Student: The target is a beta/gamma crystallin 'Greek key' domain-containing protein from Agaricomycetidae.

Target sequence: MFKLVLAALAVAATASAKCAYSTEGHGFEMYIYGETNCGTGNHWEEFYGAGDSLACDCFNVASALNDKVKSFVFTASTRHSVNIYEDANCKGAVLGSSVGNWIDSSVSTNGQKMSSFNVCLY

Starting minibinder: FEAYIYDYETGDYILAFKRDEDGNIVLADFSDIKAKYTITVYYEDGSSEEVSAEEAKELAKNADINILVLADGSLDIKIFPK

The two are predicted to dock like this:
């Protein structure tokens, strides 16, 4: 009985394609995962808002994800800037910065320290 | 608007993004920074290529741009043109 087609290729392809930008239609959305490739087997979090009047509002990552952020996806309907920070309340070292949408399916060791992020509209 | 990344090796803030004369947020000029960096452009087909800071200026004008500070203090700059 052959099982080769359904076992190996389907699982690998599904895992590698898991991170995708949100289509839920919020002004912005940020998904943060304790697994690579946006897997939900560990702790994960969603942030969202209208985004149309943001003045670099700060969002704190749950303590369960502190030093454990393995992947994340930021999606926005208009071009936003995101900064990610080592400490809560958008304090401490800036671990990264972006303009526009952002997928990181396997966050580097330094980026895994993310404890907060802000979202800025211009 | 200006966005900065802290360079742990030099103790300096590095300008990452700025607003141009037309009001657009663009990648700052990395030609004079002392930190190590790599700029990679990613295309829709999944291919990628490393580019110079000069090549990146035009590519970044209509793009998603992601900058990560690596553990050694270097910058990993990714550009996704639209």
């Amino acid at each position: 009985m052959f099982k080769l087609v359904l076992a190996a290729l389907a699982v690998a392809a599904t895992a590698s394609a898991k991170c995708a930008y949100s289509t839920e239609g919020h002004g912005f959305e940020m998904y943060i995962y304790g697994e690579t490739n946006c897997g939900t087997g560990n702790h994960w979090e969603e942030f969202y808002g209208a985004g149309d009047s943001l003045a670099c509002d700060c969002f704190n990552v749950a303590s369960a994800l502190n030093d454990k952020v393995k992947s994340f996806v930021f999606t926005a309907s208009t071009r936003h800037s995101v900064n990610i920070y080592e400490d809560a309340n958008c304090k401490g070292a800036v671990l990264g910065s972006s303009v526009g949408n952002w997928i990181d399916s396997s966050v580097s060791t330094n980026g895994q320290k993310m404890s907060s992020f802000n979202v800025c509209l211009y | 608007f200006e966005a900065y990344i802290y360079d742990y090796e030099t103790g300096d803030y590095i300008l990452a993004f700025k607003r141009d004369e037309d009001g657009n947020i663009v990648l700052a000029d990395f030609s004079d920074i002392k930190a190590k960096y790599t700029i990679t452009v990613y295309y829709e087909d999944g291919s990628s290529e490393e580019v110079s800071a000069e090549e990146a200026k035009e590519l970044a004008k209509n793009a998603d741009i992601n900058i990560l500070v690596l553990a050694d203090g270097s910058l990993d700059i990714k550009i996704f043109p639209k």

All structures and binding outcomes here are computed predictions, not measurements.

The binder's Tyr8, in a loop, only grazes the target's Glu86 and Ala93. Does Tyr8Trp improve binding over the starting design?

Tutor: No, predicted binding is on a par, so Tyr8 stays. The tryptophan finds no lasting contact with the target, and its larger ring seems to add nothing.

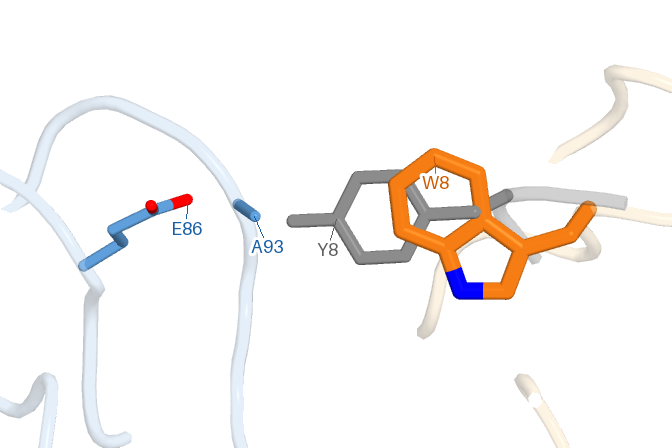
Tyr8Trp, with the old side chain in gray, the new one in orange, and the target's Glu86 and Ala93 in blue. These views use one predicted model apiece and draw its polar contacts as dashes; some don't hold up in repeat predictions, and the text doesn't count them.

Student: In binder strand 3, Ile25 lies against the target's Val99 and Tyr122, its backbone hydrogen-bonded to Arg79. In strand 6, Ile65 pairs backbones with target Val99. Would Ile25Lys with Ile65Val hurt binding?

Tutor: No, they are predicted to help, and both carry forward. Lys25 keeps the old contacts and adds hydrogen bonds to the target backbone at Arg79, Cys120 and Leu121, while Val65 keeps the pairing. Lysine's amino group suits backbone carbonyls, a plausible source of the gain, though this variant cannot separate the edits.

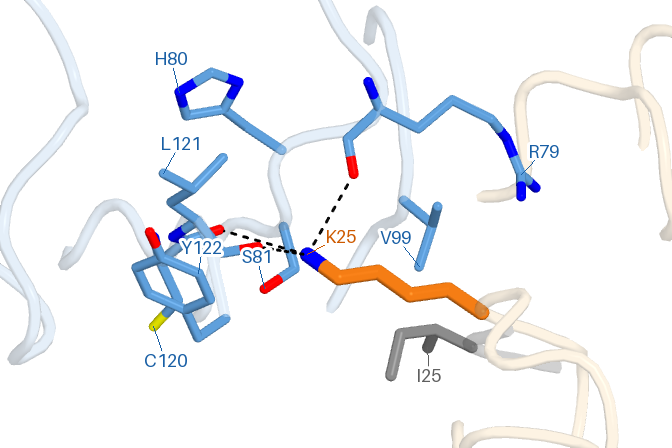
Ile25Lys among target residues including Arg79, Val99, Cys120, Leu121 and Tyr122.

Student: In binder strand 6, Asp64 rests on the target's Gly100 and Asn101, bonding to the latter's backbone, and Asn66 meets target Trp102. Asp64Glu with Asn66Lys: gain, loss, or wash?

Tutor: A large predicted loss. The variant has no reliable bound arrangement, so its contacts are unknown. The longer side chains may fit this stretch poorly, but either edit could be responsible.

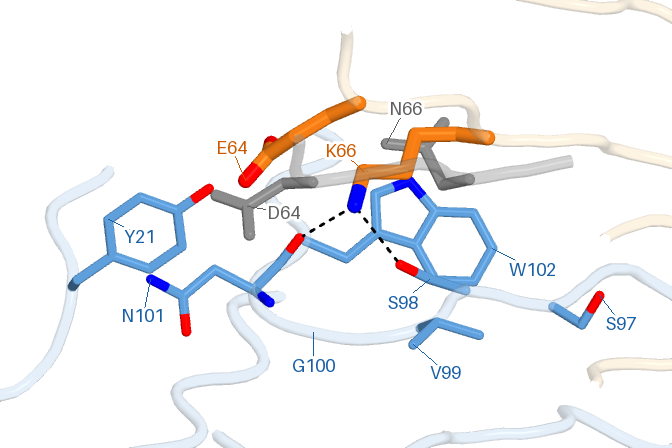
Asp64Glu and Asn66Lys with the target's Tyr21 and Ser97 through Trp102.

Student: The binder's Val69, in strand 6, meets target Leu95 through both side chain and backbone, and its backbone also bonds to target Asn110. What happens with Val69Lys?

Tutor: Predicted binding decreases sharply. The backbone bonds survive, but the packing against Leu95 goes. A charged, flexible chain is probably a poor partner for that hydrophobic residue.

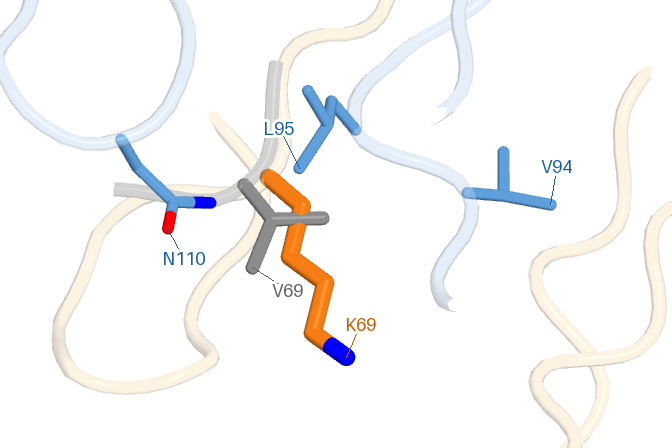
Val69Lys beside the target's Val94, Leu95 and Asn110.

Student: In the best design so far, Ile5 of strand 1 sits on the target's Leu95 and Gly96. Briefly, how does Ile5Val change binding?

Tutor: It erodes predicted binding. Val5 holds no steady contact, and the binder's Tyr8 and Tyr13 lose hydrogen bonds to the target. With one carbon fewer, valine seems too short to reach.

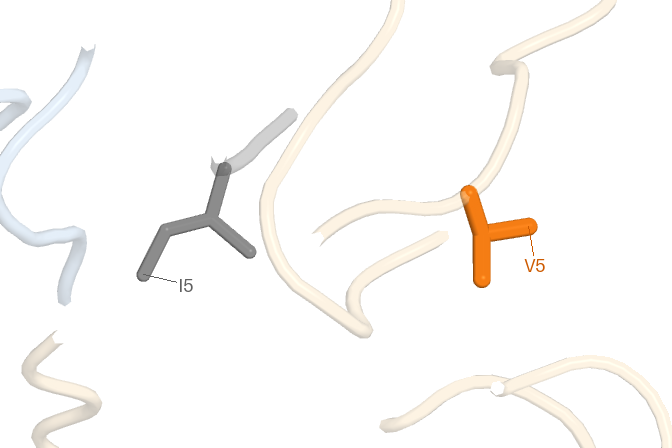
Ile5Val, with the old binder laid onto the new pose and no target residue near enough to draw.

Student: Its neighbour Tyr4 just brushes the target's Asn83 and Val94. How would you characterise the impact of Tyr4Leu on the bound state?

Tutor: The modelled bound state is destabilised. Leu4 still brushes Val94, but the binder's Phe1 and Ile5 lose packing contacts. Tyrosine's own contacts hardly explain this; it may help hold strand 1 in position.

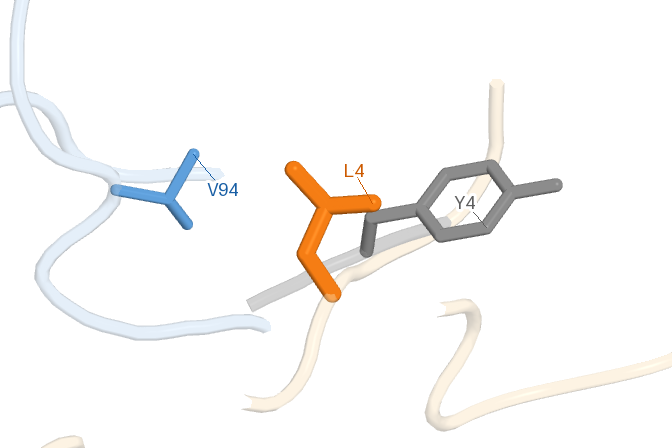
Tyr4Leu near the target's Val94.

Student: Leu68, in binder strand 6, leans on the target's Trp102. Compared with the best design so far, does Leu68Met improve binding?

Tutor: Yes, predicted binding improves, and Met68 carries forward alongside Lys25 and Val65. It keeps Trp102 and also reaches the target's Ile84 and Gly111. An unbranched, flexible chain probably fills this largely nonpolar site better.

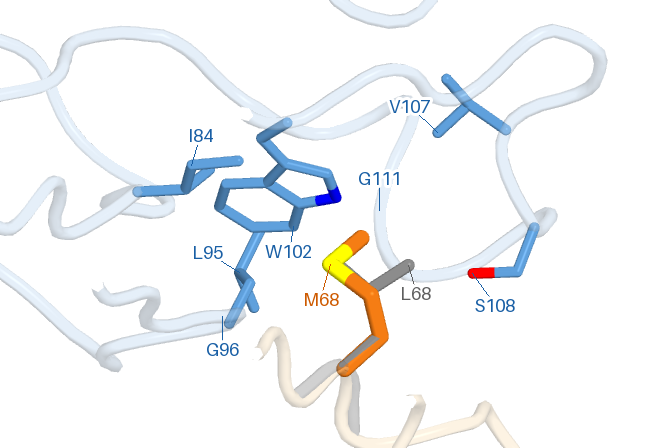
Leu68Met among target residues including Ile84, Trp102 and Gly111.

Student: The binder's Ile5 still rests on the target's Leu95 and Gly96. Would Ile5Leu hurt how it sticks?

Tutor: Yes, it's predicted to hurt badly. Leu5 keeps Gly96 but trades Leu95 for target Val94, and the binder's Tyr8 and Tyr13 again lose hydrogen bonds. Since valine also does worse, both isoleucine's length and its branching seem to matter.

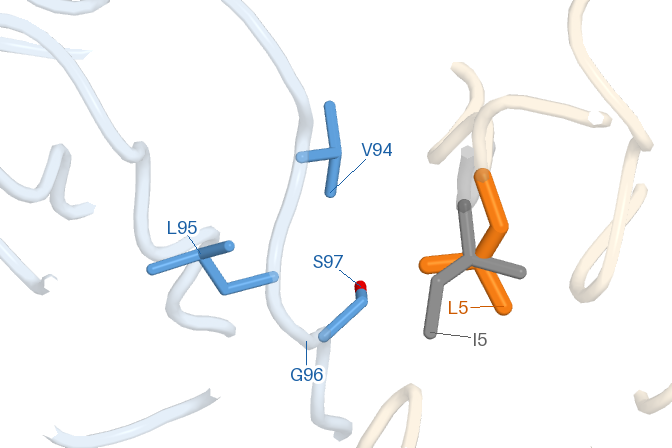
Ile5Leu with the target's Val94 through Ser97.

Student: The binder's Met68 nestles against the target's Ile84, Trp102 and Gly111. Quick check on Met68Glu: gain, loss, or wash?

Tutor: A heavy loss, by prediction. Glu68 hydrogen-bonds to target Ser108, but gives up the packing and sits near target Asp104. Lost nonpolar contact and repulsion between negative charges likely outweigh the new bonds.

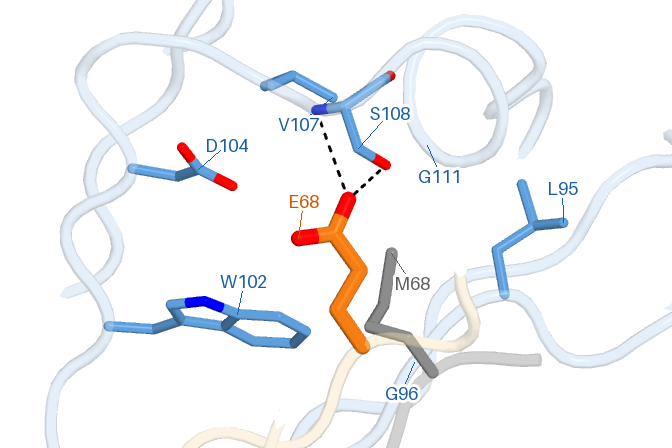
Met68Glu with target residues including Trp102, Asp104 and Ser108.

Student: The binder's Lys25 bonds to the target backbone at Arg79, Cys120 and Leu121, and touches Val99. If Lys25Leu goes in, what happens to binding?

Tutor: It is expected to fall steeply. Leu25 lies against the target's Val99 and Tyr122, and its backbone bonds to the latter, but its side chain cannot form hydrogen bonds. That suggests lysine's polar tip matters more here than hydrophobic contact.

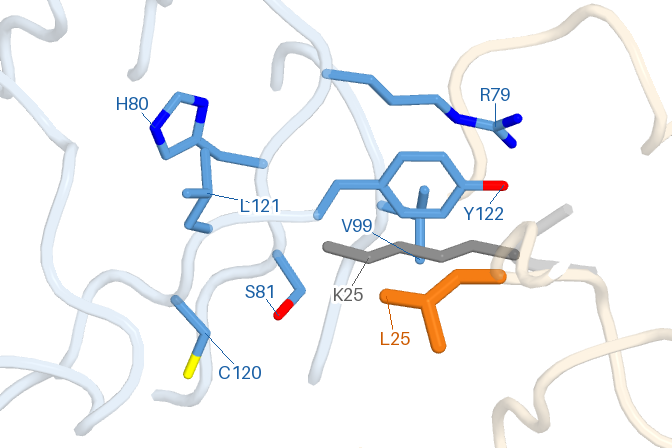
Lys25Leu with the target's Arg79 through Ser81, Val99, and Cys120 through Tyr122.

Student: Arg19 in binder strand 2 skims target Tyr122, and Leu70 in strand 6 skims the target's Ser108 and Asn110. How does Arg19Lys with Leu70Gly change binding?

Tutor: It leaves predicted binding about as is, and neither edit is kept. Lys19 still skims Tyr122, and Gly70 only Asn110. Neither old side chain seems to offer much direct contact, and lysine preserves the positive charge.

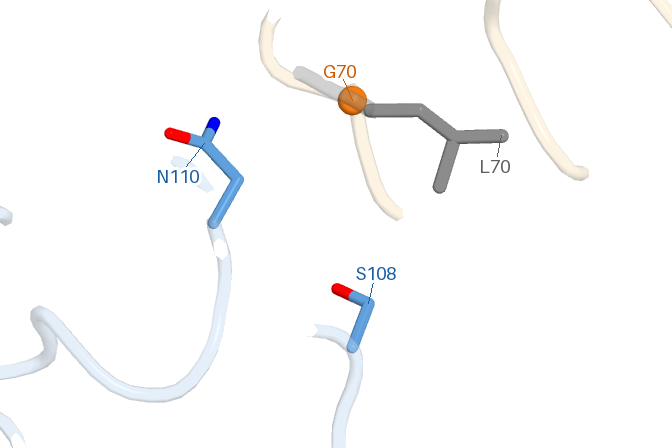
Leu70Gly near the target's Ser108 and Asn110.

Student: The binder's Asn66 now touches the target's Ser98 and Trp102, hydrogen-bonding to the latter, while binder Val69 holds the target's Leu95 and Asn110. What does Asn66Phe with Val69Asn do to the bound state?

Tutor: It is predicted to be greatly destabilised, with no trustworthy placement of the binder. Phenylalanine cannot make asparagine's side-chain hydrogen bond, and asparagine is a polar partner for Leu95. Either or both could be the cause.

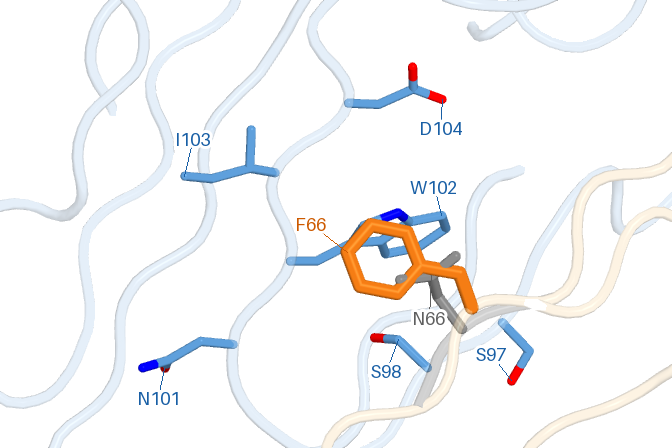
Asn66Phe, with the variant laid onto the earlier design's pose, near target residues including Ser98 and Trp102.

Student: The binder's Arg19 makes only glancing contact with target Tyr122. Does Arg19Ile improve on the best design so far?

Tutor: No, predicted binding declines greatly. Ile19 makes the same glancing contact, but the binder's Lys25 loses its bonds to the target's Arg79 and Cys120. As lysine appears tolerated at 19, a long, positive side chain there may support that network indirectly.

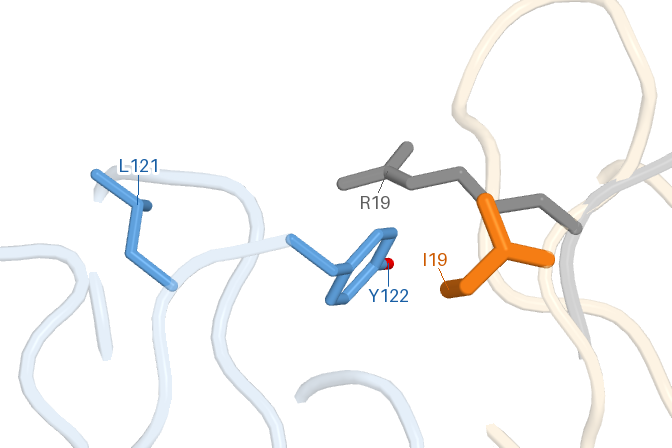
Arg19Ile near the target's Leu121 and Tyr122.

Student: Binder Lys25 has its bonds to the target's Arg79, Cys120 and Leu121, and binder Val69 sits on target Leu95. Would Lys25Ile with Val69Phe hurt?

Tutor: Yes, the predicted harm is large. Ile25 touches the target's Val99 and Tyr122 without those hydrogen bonds, while Phe69 retains valine's contacts. The echo of Lys25Leu points to position 25, although phenylalanine's bulk may contribute.

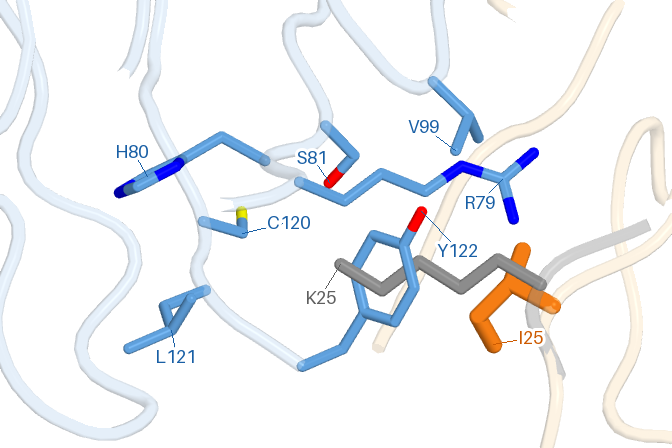
Lys25Ile among target residues including Arg79, Val99, Cys120 and Tyr122.

Student: Ala3 in binder strand 1 lightly touches the target's Ser81, Asn83 and Ser97. Ala63 in strand 6 bonds through its backbone to target Arg79. Ala3Thr with Ala63Asp: gain, loss, or wash?

Tutor: A predicted loss. Thr3 gains a hydrogen bond to Asn83 and packs against it and target Val94, while Asp63 keeps the backbone bond. However, the binder's Phe1, Ile5 and Tyr6 each lose some packing. Threonine may nudge strand 1 aside, though the aspartate's share is unknown.

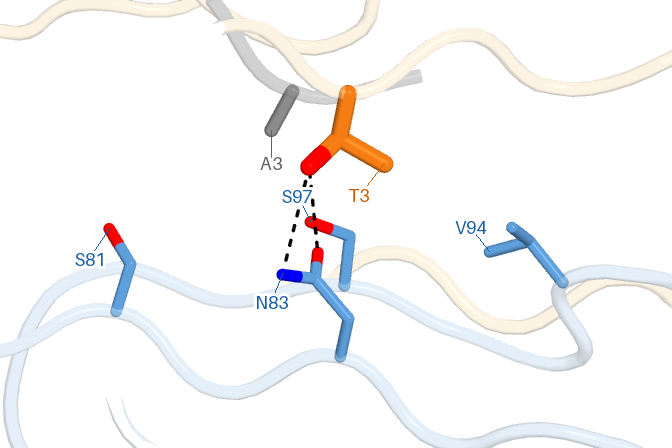
Ala3Thr with the target's Ser81, Asn83, Val94 and Ser97.

Student: Phe1, at the binder's tip, lies against the target's Ser81 and Tyr122. What happens to binding with Phe1Val?

Tutor: Computed binding drops a long way. Val1 has no lasting hold on the target, and the binder's Tyr6 loses its backbone pairing with target Val94. The large ring probably anchors the start of strand 1 across a gap that valine cannot span.

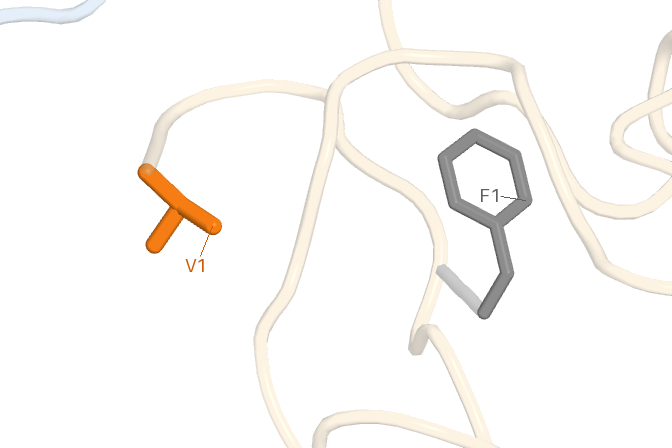
Phe1Val, with the old binder laid onto the new pose and no target residue close enough to show.

Student: Phe17, in binder strand 2, covers the target's Ser97, Ser98 and Val99. How does Phe17Tyr change binding?

Tutor: It severely erodes predicted binding. Tyr17 still touches Ser98 and Val99 and bonds to Ser97's backbone, but binder Lys25 loses its bonds to target Arg79, and binder Tyr6 its pairing with target Val94. Accommodating the hydroxyl may shift the binder enough to cost more than the new bond returns.

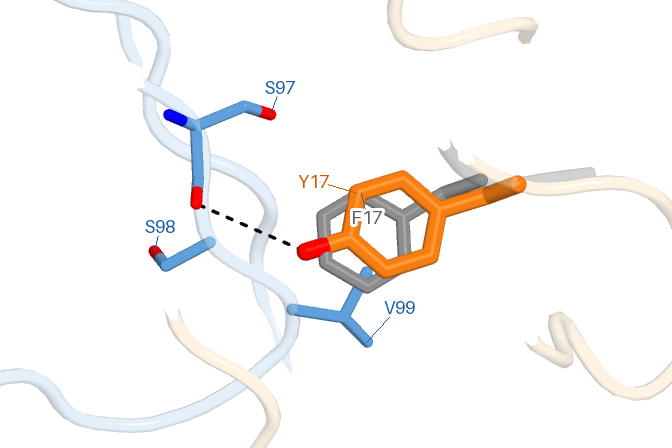
Phe17Tyr against the target's Ser97, Ser98 and Val99.

Student: Which design comes out best overall?

Tutor: The one carrying Ile25Lys, Ile65Val and Leu68Met, which is predicted to bind far better than the start, with a confidently modelled interface.

Final sequence: FEAYIYDYETGDYILAFKRDEDGNKVLADFSDIKAKYTITVYYEDGSSEEVSAEEAKELAKNADVNIMVLADGSLDIKIFPK

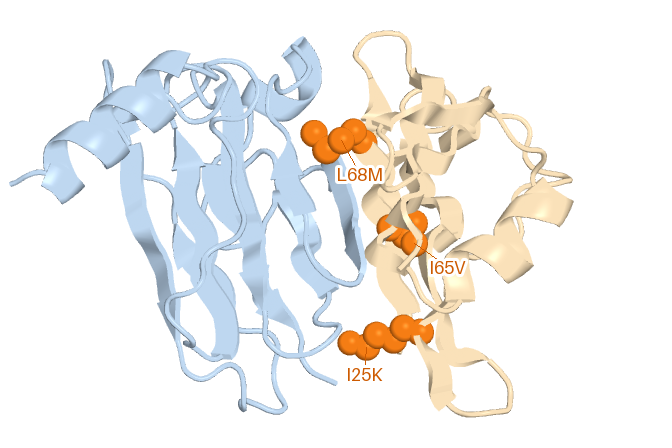
The whole final complex, with the target pale blue, the binder pale orange, and side chains that differ from the start as orange spheres.

Student: So what does this target want from a binder?

Tutor: The predictions favor backbone pairing along the target's Val94 to Val99 stretch. The binder's Val65, Ile67 and Val69 pair with the target's Val99, Ser97 and Leu95, respectively, and binder Tyr6 pairs with target Val94.

Around that frame, they favor closely fitted nonpolar side chains on the binder: phenylalanine at 1 and 17, isoleucine at 5, valine at 69, and methionine at 68 reaching the target's Ile84 and Trp102. Position 25 does best with lysine, which can donate hydrogen bonds to the target backbone, and a long, positive residue at 19 seems to support it. The short, polar Asp64 and Asn66 look worth keeping, though they are only changed in paired edits.

The predictions argue against charge at binder positions 68 and 69, especially an acid near target Asp104, and against branched hydrophobic residues at 19 and 25. Even conservative edits at 5 and 17 are costly. Light contact does not make a position free to change: 8 and 70 tolerate the edits tried, while Tyr4Leu and Arg19Ile lower predicted binding. A new hydrogen bond looks worthwhile only when the surrounding packing and pairing survive.